The target is a DUF2521 family protein from Bacillaceae, or possibly one domain of it.

Target sequence: MTVITSFKEKKKEKEINYERKMLRELSLKKIQKQAYRYFRPFYPAYRVFPSMIEDGCIDMAIEAYLLGASYSRFGYYGEPLEMVKKRSAQEEKYLMDALFDFLYFWGDLNDMRIGELLYDTCERYITYWWIEGFEKGKKRWRLKLH

The starting design is a 67-residue minibinder: NEERENEREFLEFADRRPPRLARVLAFLLRSGDPEEAAEALEVLPIFLRFFLRFVEIVLADEEEEEQ

The two are predicted to dock like this:
Amino acid sequence: MTVITSFKEKKKEKEINYERKMLRELSLKKIQKQAYRYFRPFYPAYRVFPSMIEDGCIDMAIEAYLLGASYSRFGYYGEPLEMVKKRSAQEEKYLMDALFDFLYFWGDLNDMRIGELLYDTCERYITYWWIEGFEKGKKRWRLKLH
Amino acid sequence: NEERENEREFLEFADRRPPRLARVLAFLLRSGDPEEAAEALEVLPIFLRFFLRFVEIVLADEEEEEQ
């Protein structure tokens, strides 16, 4: 127990340190722009994009970005993007479902007529940020090993 | 530099998020449809875990240095 606990604590510290460094390369302003681009069309009656929707999209972008970064080592070792995404498929689905549920219930988009389009949009948004994290993480791996 | 600016923006987001969330929650609870309010509340734990994880990451440096 003690050895296993110490290993888990050291591994978690390394993961948090890596994640903190990855966040320093991520622009909140860029997240806001992408959230607006992807989801503004679902809120045509609003003069400004609602801050509550934006905040939830920011939460999800951070999670997707960090998820992609956590898989970047496989890409650095040469695995194609499409194959690496298969490794994280269930984790990506969890984020897509969470974003959809947020928008459906908190964002007041509980309309069956737009549900398929909404989910497709959530999938594209999560994928966008996953790829951003994956590519930035690959770049860090390359530079650290030189 | 950009990294310092990015970190500052995320710290400000961490400060703003809880009171904004509380205002939206209060609005949803007052909106009058109890079934809609209950469904919205089921999403809350998921996003709280995400936010708390984010806060842990952003604040980790100061805690590690103190130990």

The binder's two helices rest on a mostly helical site, where hydrophobic target residues such as L23, I62 and W106 lie among charged ones such as R24, D55 and E63. All structures and binding outcomes here are computed, not measured.

In the binder's second helix, F51 grazes target D59, while E56 forms a salt bridge with target K12 and touches I16. Do F51L and E56V together reduce affinity?

Prediction: Yes, sharply. The variant has no reliable bound pose. Losing the salt bridge may matter, but either edit could be responsible.

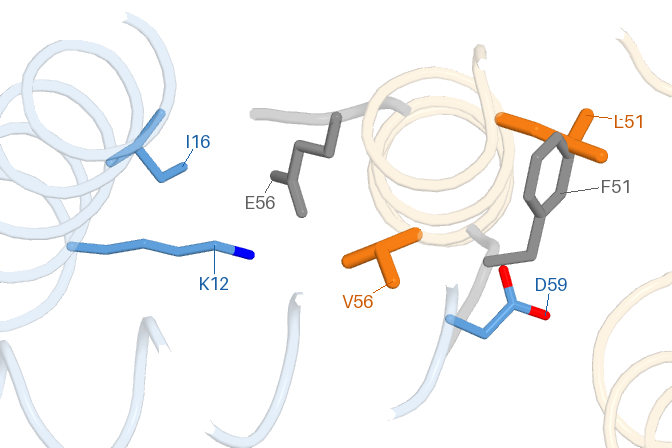
E56V and F51L near target K12, I16 and D59, with old side chains gray, new ones orange and target residues blue. Throughout, dashed lines are the polar contacts of just the one model drawn; the text follows the consensus of the predictions, so the two can differ.

In the first helix, binder E3 touches target R24 near the like-charged E25, and binder F13 rests on target D55 and I58. Would E3G with F13Y make binding worse or better?

Prediction: Better, and both edits carry forward. Y13 keeps the I58 contact and hydrogen-bonds to target D59 and the backbone of D55. G3 only brushes R24, which gains a salt bridge with binder E7. Tyrosine's hydroxyl and reduced charge repulsion may both help.

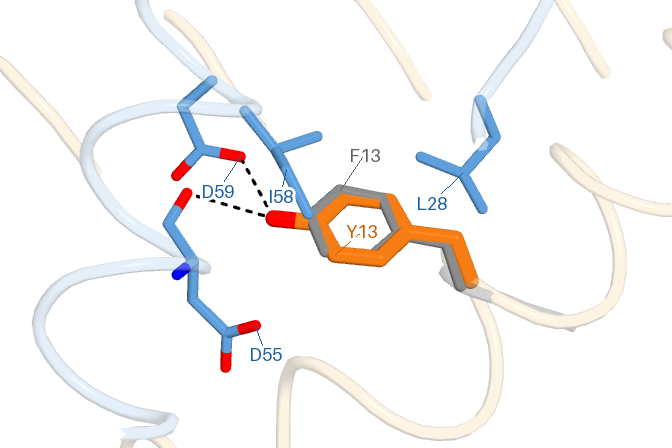
F13Y with target L28, D55, I58 and D59.

Further along that helix, binder V24 touches target M52 and W106, and binder L28 also meets W106. Do V24A and L28I leave binding better or worse than in the best design so far?

Prediction: Better, so both are kept. The new residues have the same partners, so contacts alone don't explain the gain.

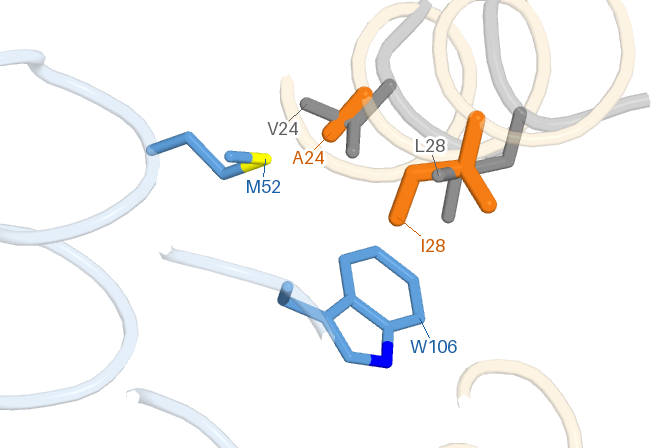
V24A and L28I with target M52 and W106.

Binder I57, in the second helix, lies against target E19, R20 and L23, while binder F51 skims target D59. Does combining F51I and I57R strengthen the binder's hold?

Prediction: No, it gets far weaker, with no dependable pose. Arginine may be unwelcome beside the target's positive R20 and oily L23, though losing F51 could also be the cause.

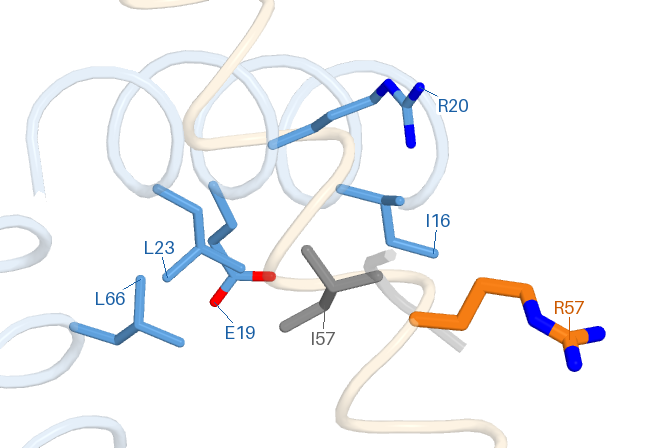
I57R with target I16, E19, R20, L23 and L66.

Binder I28 touches target W106, while E66, in the binder's tail, has no lasting partner. Do I28L and E66N reduce affinity?

Prediction: No, it stays about the same, and neither is kept. The restored leucine still meets W106 and N66 stays free, hinting that V24A supplies the earlier gain.

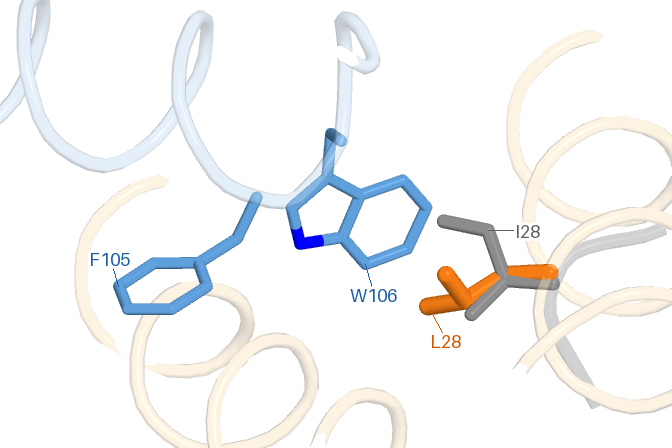
I28L with target F105 and W106.

In the first helix, binder E9 touches target L28 and pairs with K29. Binder F10 nestles among target L26, L28, I31 and I62. Would E9D with F10R make binding worse or better?

Prediction: Far worse. No convincing pose emerges, plausibly because a charged arginine replaces a ring in a hydrophobic pocket.

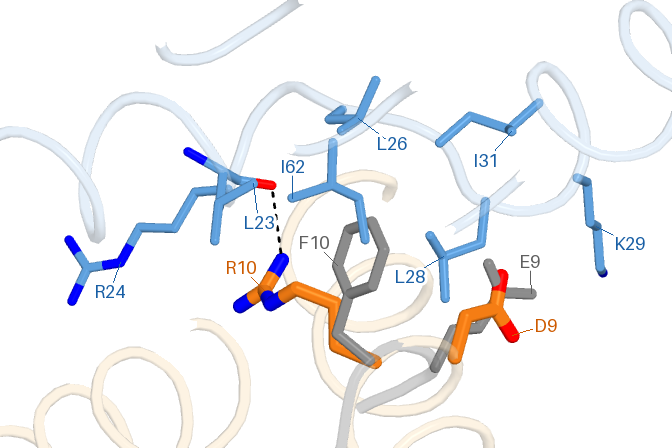
F10R and E9D with target L26, L28, K29, I31 and I62.

Binder E7 forms salt bridges with target R20 and R24, as binder E9 does with target K29. Is binding better or worse with E7L and E9D?

Prediction: About equal, so the best design so far stands. D9 preserves the old contacts, L7 leans on target R20, L23 and R24, and binder F10 now reaches L23. New packing may offset the lost salt bridges. The tolerance of D9 also points to F10R as the previous variant's problem.

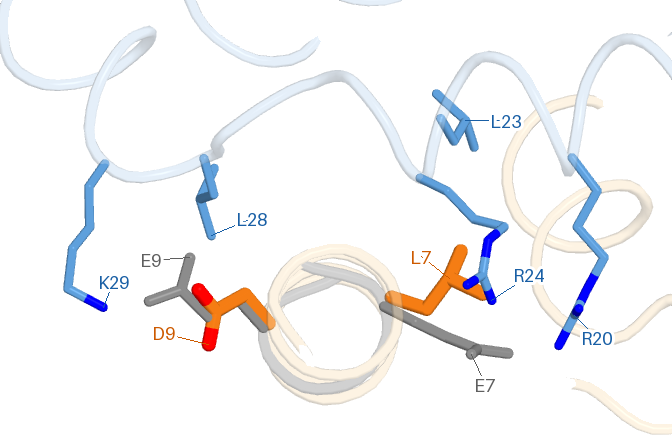
E7L and E9D with target R20, L23, R24, L28 and K29.

Binder G3 just reaches target R24, and binder E66 has no regular contact. Do G3A and E66D tighten the hold?

Prediction: No, it stays roughly where it was, and neither is adopted. A3 and D66 remain just as peripheral.

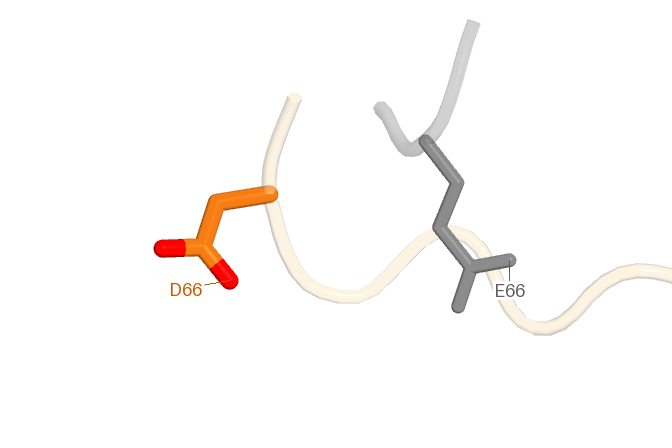
E66D, with no target residue close enough to draw.

In the second helix, binder V43 meets target D101, F102 and W106, and binder F50 spans target M60, E63, Y94 and L95. Do V43I and F50A lower affinity?

Prediction: No, it holds about level, and neither carries forward. I43 trades W106 for target F105, while A50 retains only E63. The contacts don't explain why so much packing can go.

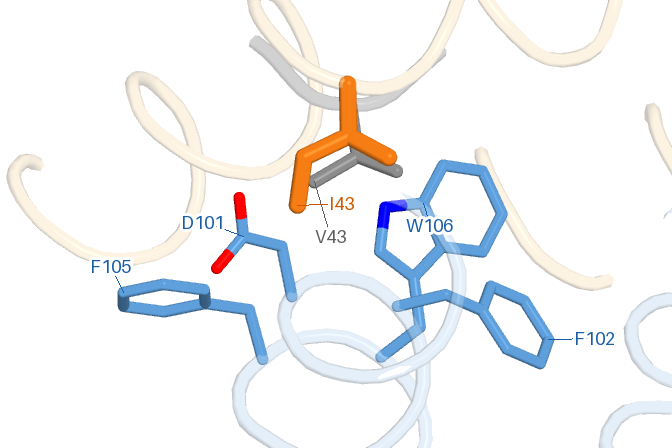
V43I with target D101, F102, F105 and W106.

Binder F10 occupies the hydrophobic pocket by target I62, and binder Y13 hydrogen-bonds to target D55 and D59. Would F10L with Y13V hurt binding or help it?

Prediction: It hurts badly, leaving no trustworthy pose. Leucine probably fills the pocket less fully, and valine has no hydroxyl, but their effects can't be separated.

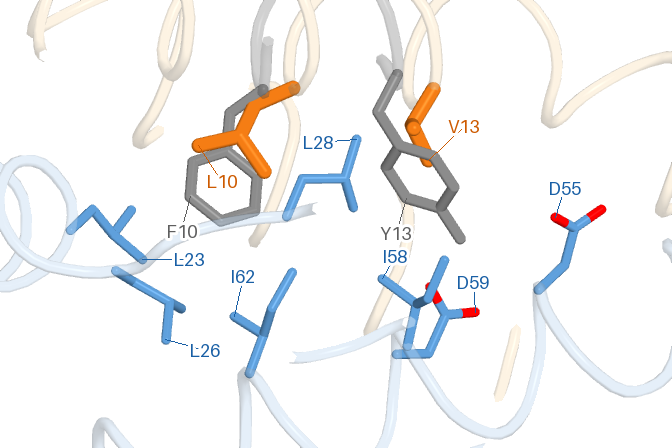
F10L and Y13V with target L26, L28, D55, D59 and I62.

In the first helix, binder R17 forms salt bridges with target D55 and D59. Binder L59, in the second, has no consistent contact. Do R17F and L59N leave binding better or worse?

Prediction: Worse. Neither new residue holds onto the target. Binder R16 and R20 pick up salt bridges to D55 and D59 respectively, but binder L21 and L25 lose target W106. The neighboring arginines may compensate only at the cost of shifting the helix.

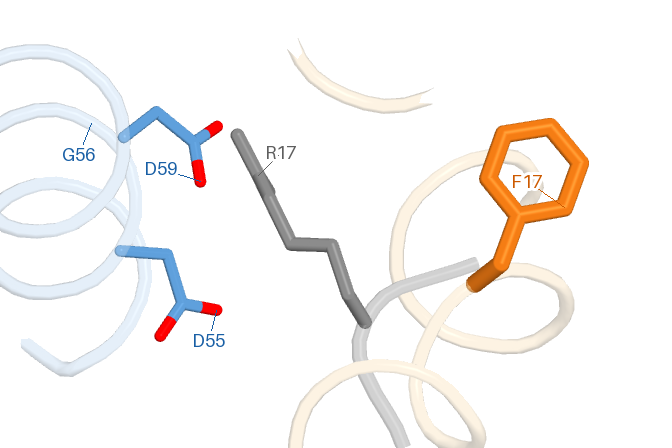
R17F with target D55, G56 and D59.

Early in the first helix, binder N6 hydrogen-bonds to the backbone of target R24 and L26. Binder I57 sits against target E19, R20 and L23. Do N6S and I57F strengthen binding?

Prediction: No, it becomes much weaker, and the pose is uncertain. Serine may be too short for those bonds, phenylalanine too bulky for its spot, or both.

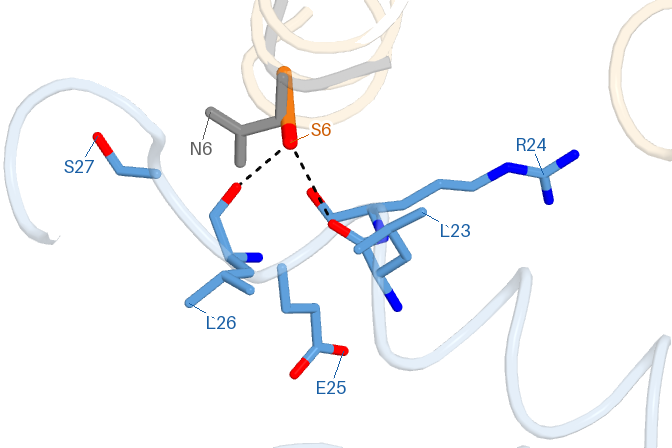
N6S with target L23 through S27.

Binder G3 lightly touches target R24, while binder E66 is unengaged. Do G3D and E66Y reduce affinity?

Prediction: No, it is essentially unchanged, and neither is kept. D3 settles against R24 and Y66 finds no steady partner, suggesting that both positions are permissive.

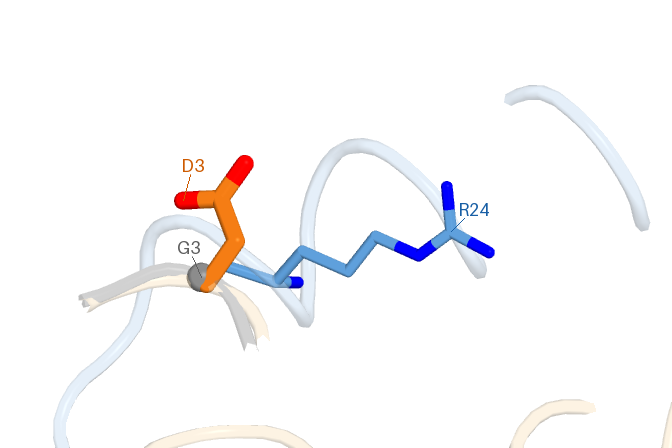
G3D with target R24.

Binder N6 holds the target backbone at R24 and L26, and binder R17 pairs with target D55 and D59. Would N6A with R17S make binding worse or better?

Prediction: Far worse. A6 touches R24 without hydrogen bonds, and S17 hardly reaches D55. Binder Y13 gains packing on D55, but binder E7, L25 and F47 lose their links to target R24, W106 and D59 respectively. Removing both polar anchors seems to loosen the wider interface.

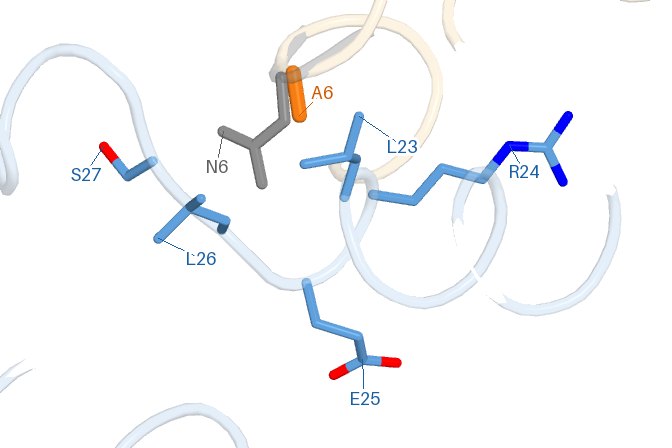
N6A with target L23 through S27.

Binder E39, in the second helix, rests on target F105, and E62 in the binder's tail pairs with target R20. Is binding better or worse after E39R and E62A?

Prediction: Neither, so the best design so far remains. R39 still meets F105, and A62 touches R20 without a salt bridge. Charge appears to matter little here.

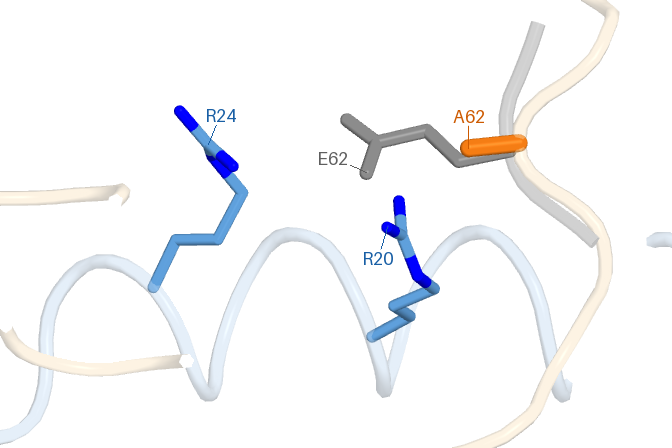
E62A with target R20 and R24.

Binder R53, in the second helix, bridges target E19 and E63, while binder E9 pairs with target K29. Do E9D and R53E strengthen the hold?

Prediction: No, it weakens greatly, and no credible pose is found. Since D9 is tolerated alongside E7L, the likely cause is E53 repelling the target's glutamates.

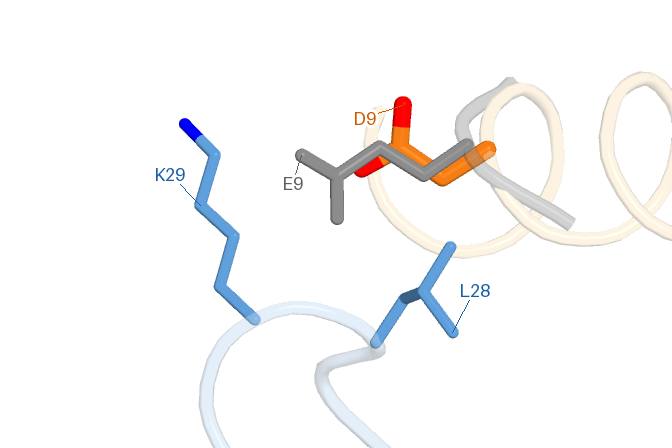
E9D with target L28 and K29.

The best design overall carries E3G, F13Y, V24A and L28I, and is predicted to bind far better than the starting design.

Final sequence: NEGRENEREFLEYADRRPPRLARALAFILRSGDPEEAAEALEVLPIFLRFFLRFVEIVLADEEEEEQ

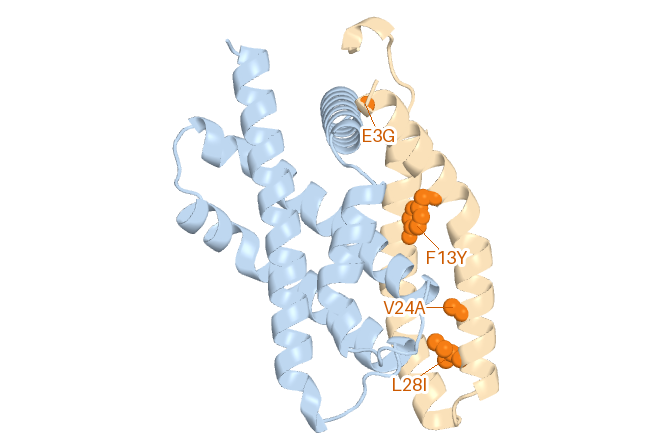
The final complex, with the target pale blue, the binder pale orange and side chains that differ from the start as orange spheres.

So what does this target want? Along the binder's first helix, the predictions favor a hydrogen-bonding asparagine at position 6 and a large hydrophobic ring at 10. Facing target D55 and D59, they favor tyrosine at 13 and a positive charge at 17. Near target W106, they prefer a small side chain at 24, with either isoleucine or leucine at 28.

On the second helix, they favor a positive charge at 53, facing target E19 and E63. Binder F51, E56 and I57 are safest left alone, although paired edits blur their individual roles. Binder F47 packs broadly but is untested, while positions 3, 7, 9, 39, 43, 50, 62 and 66 accept some change.

Above all, the predictions argue against putting charge into the hydrophobic pocket, facing the target's acids with another acid, and shortening the polar anchors at binder positions 6, 13 and 17.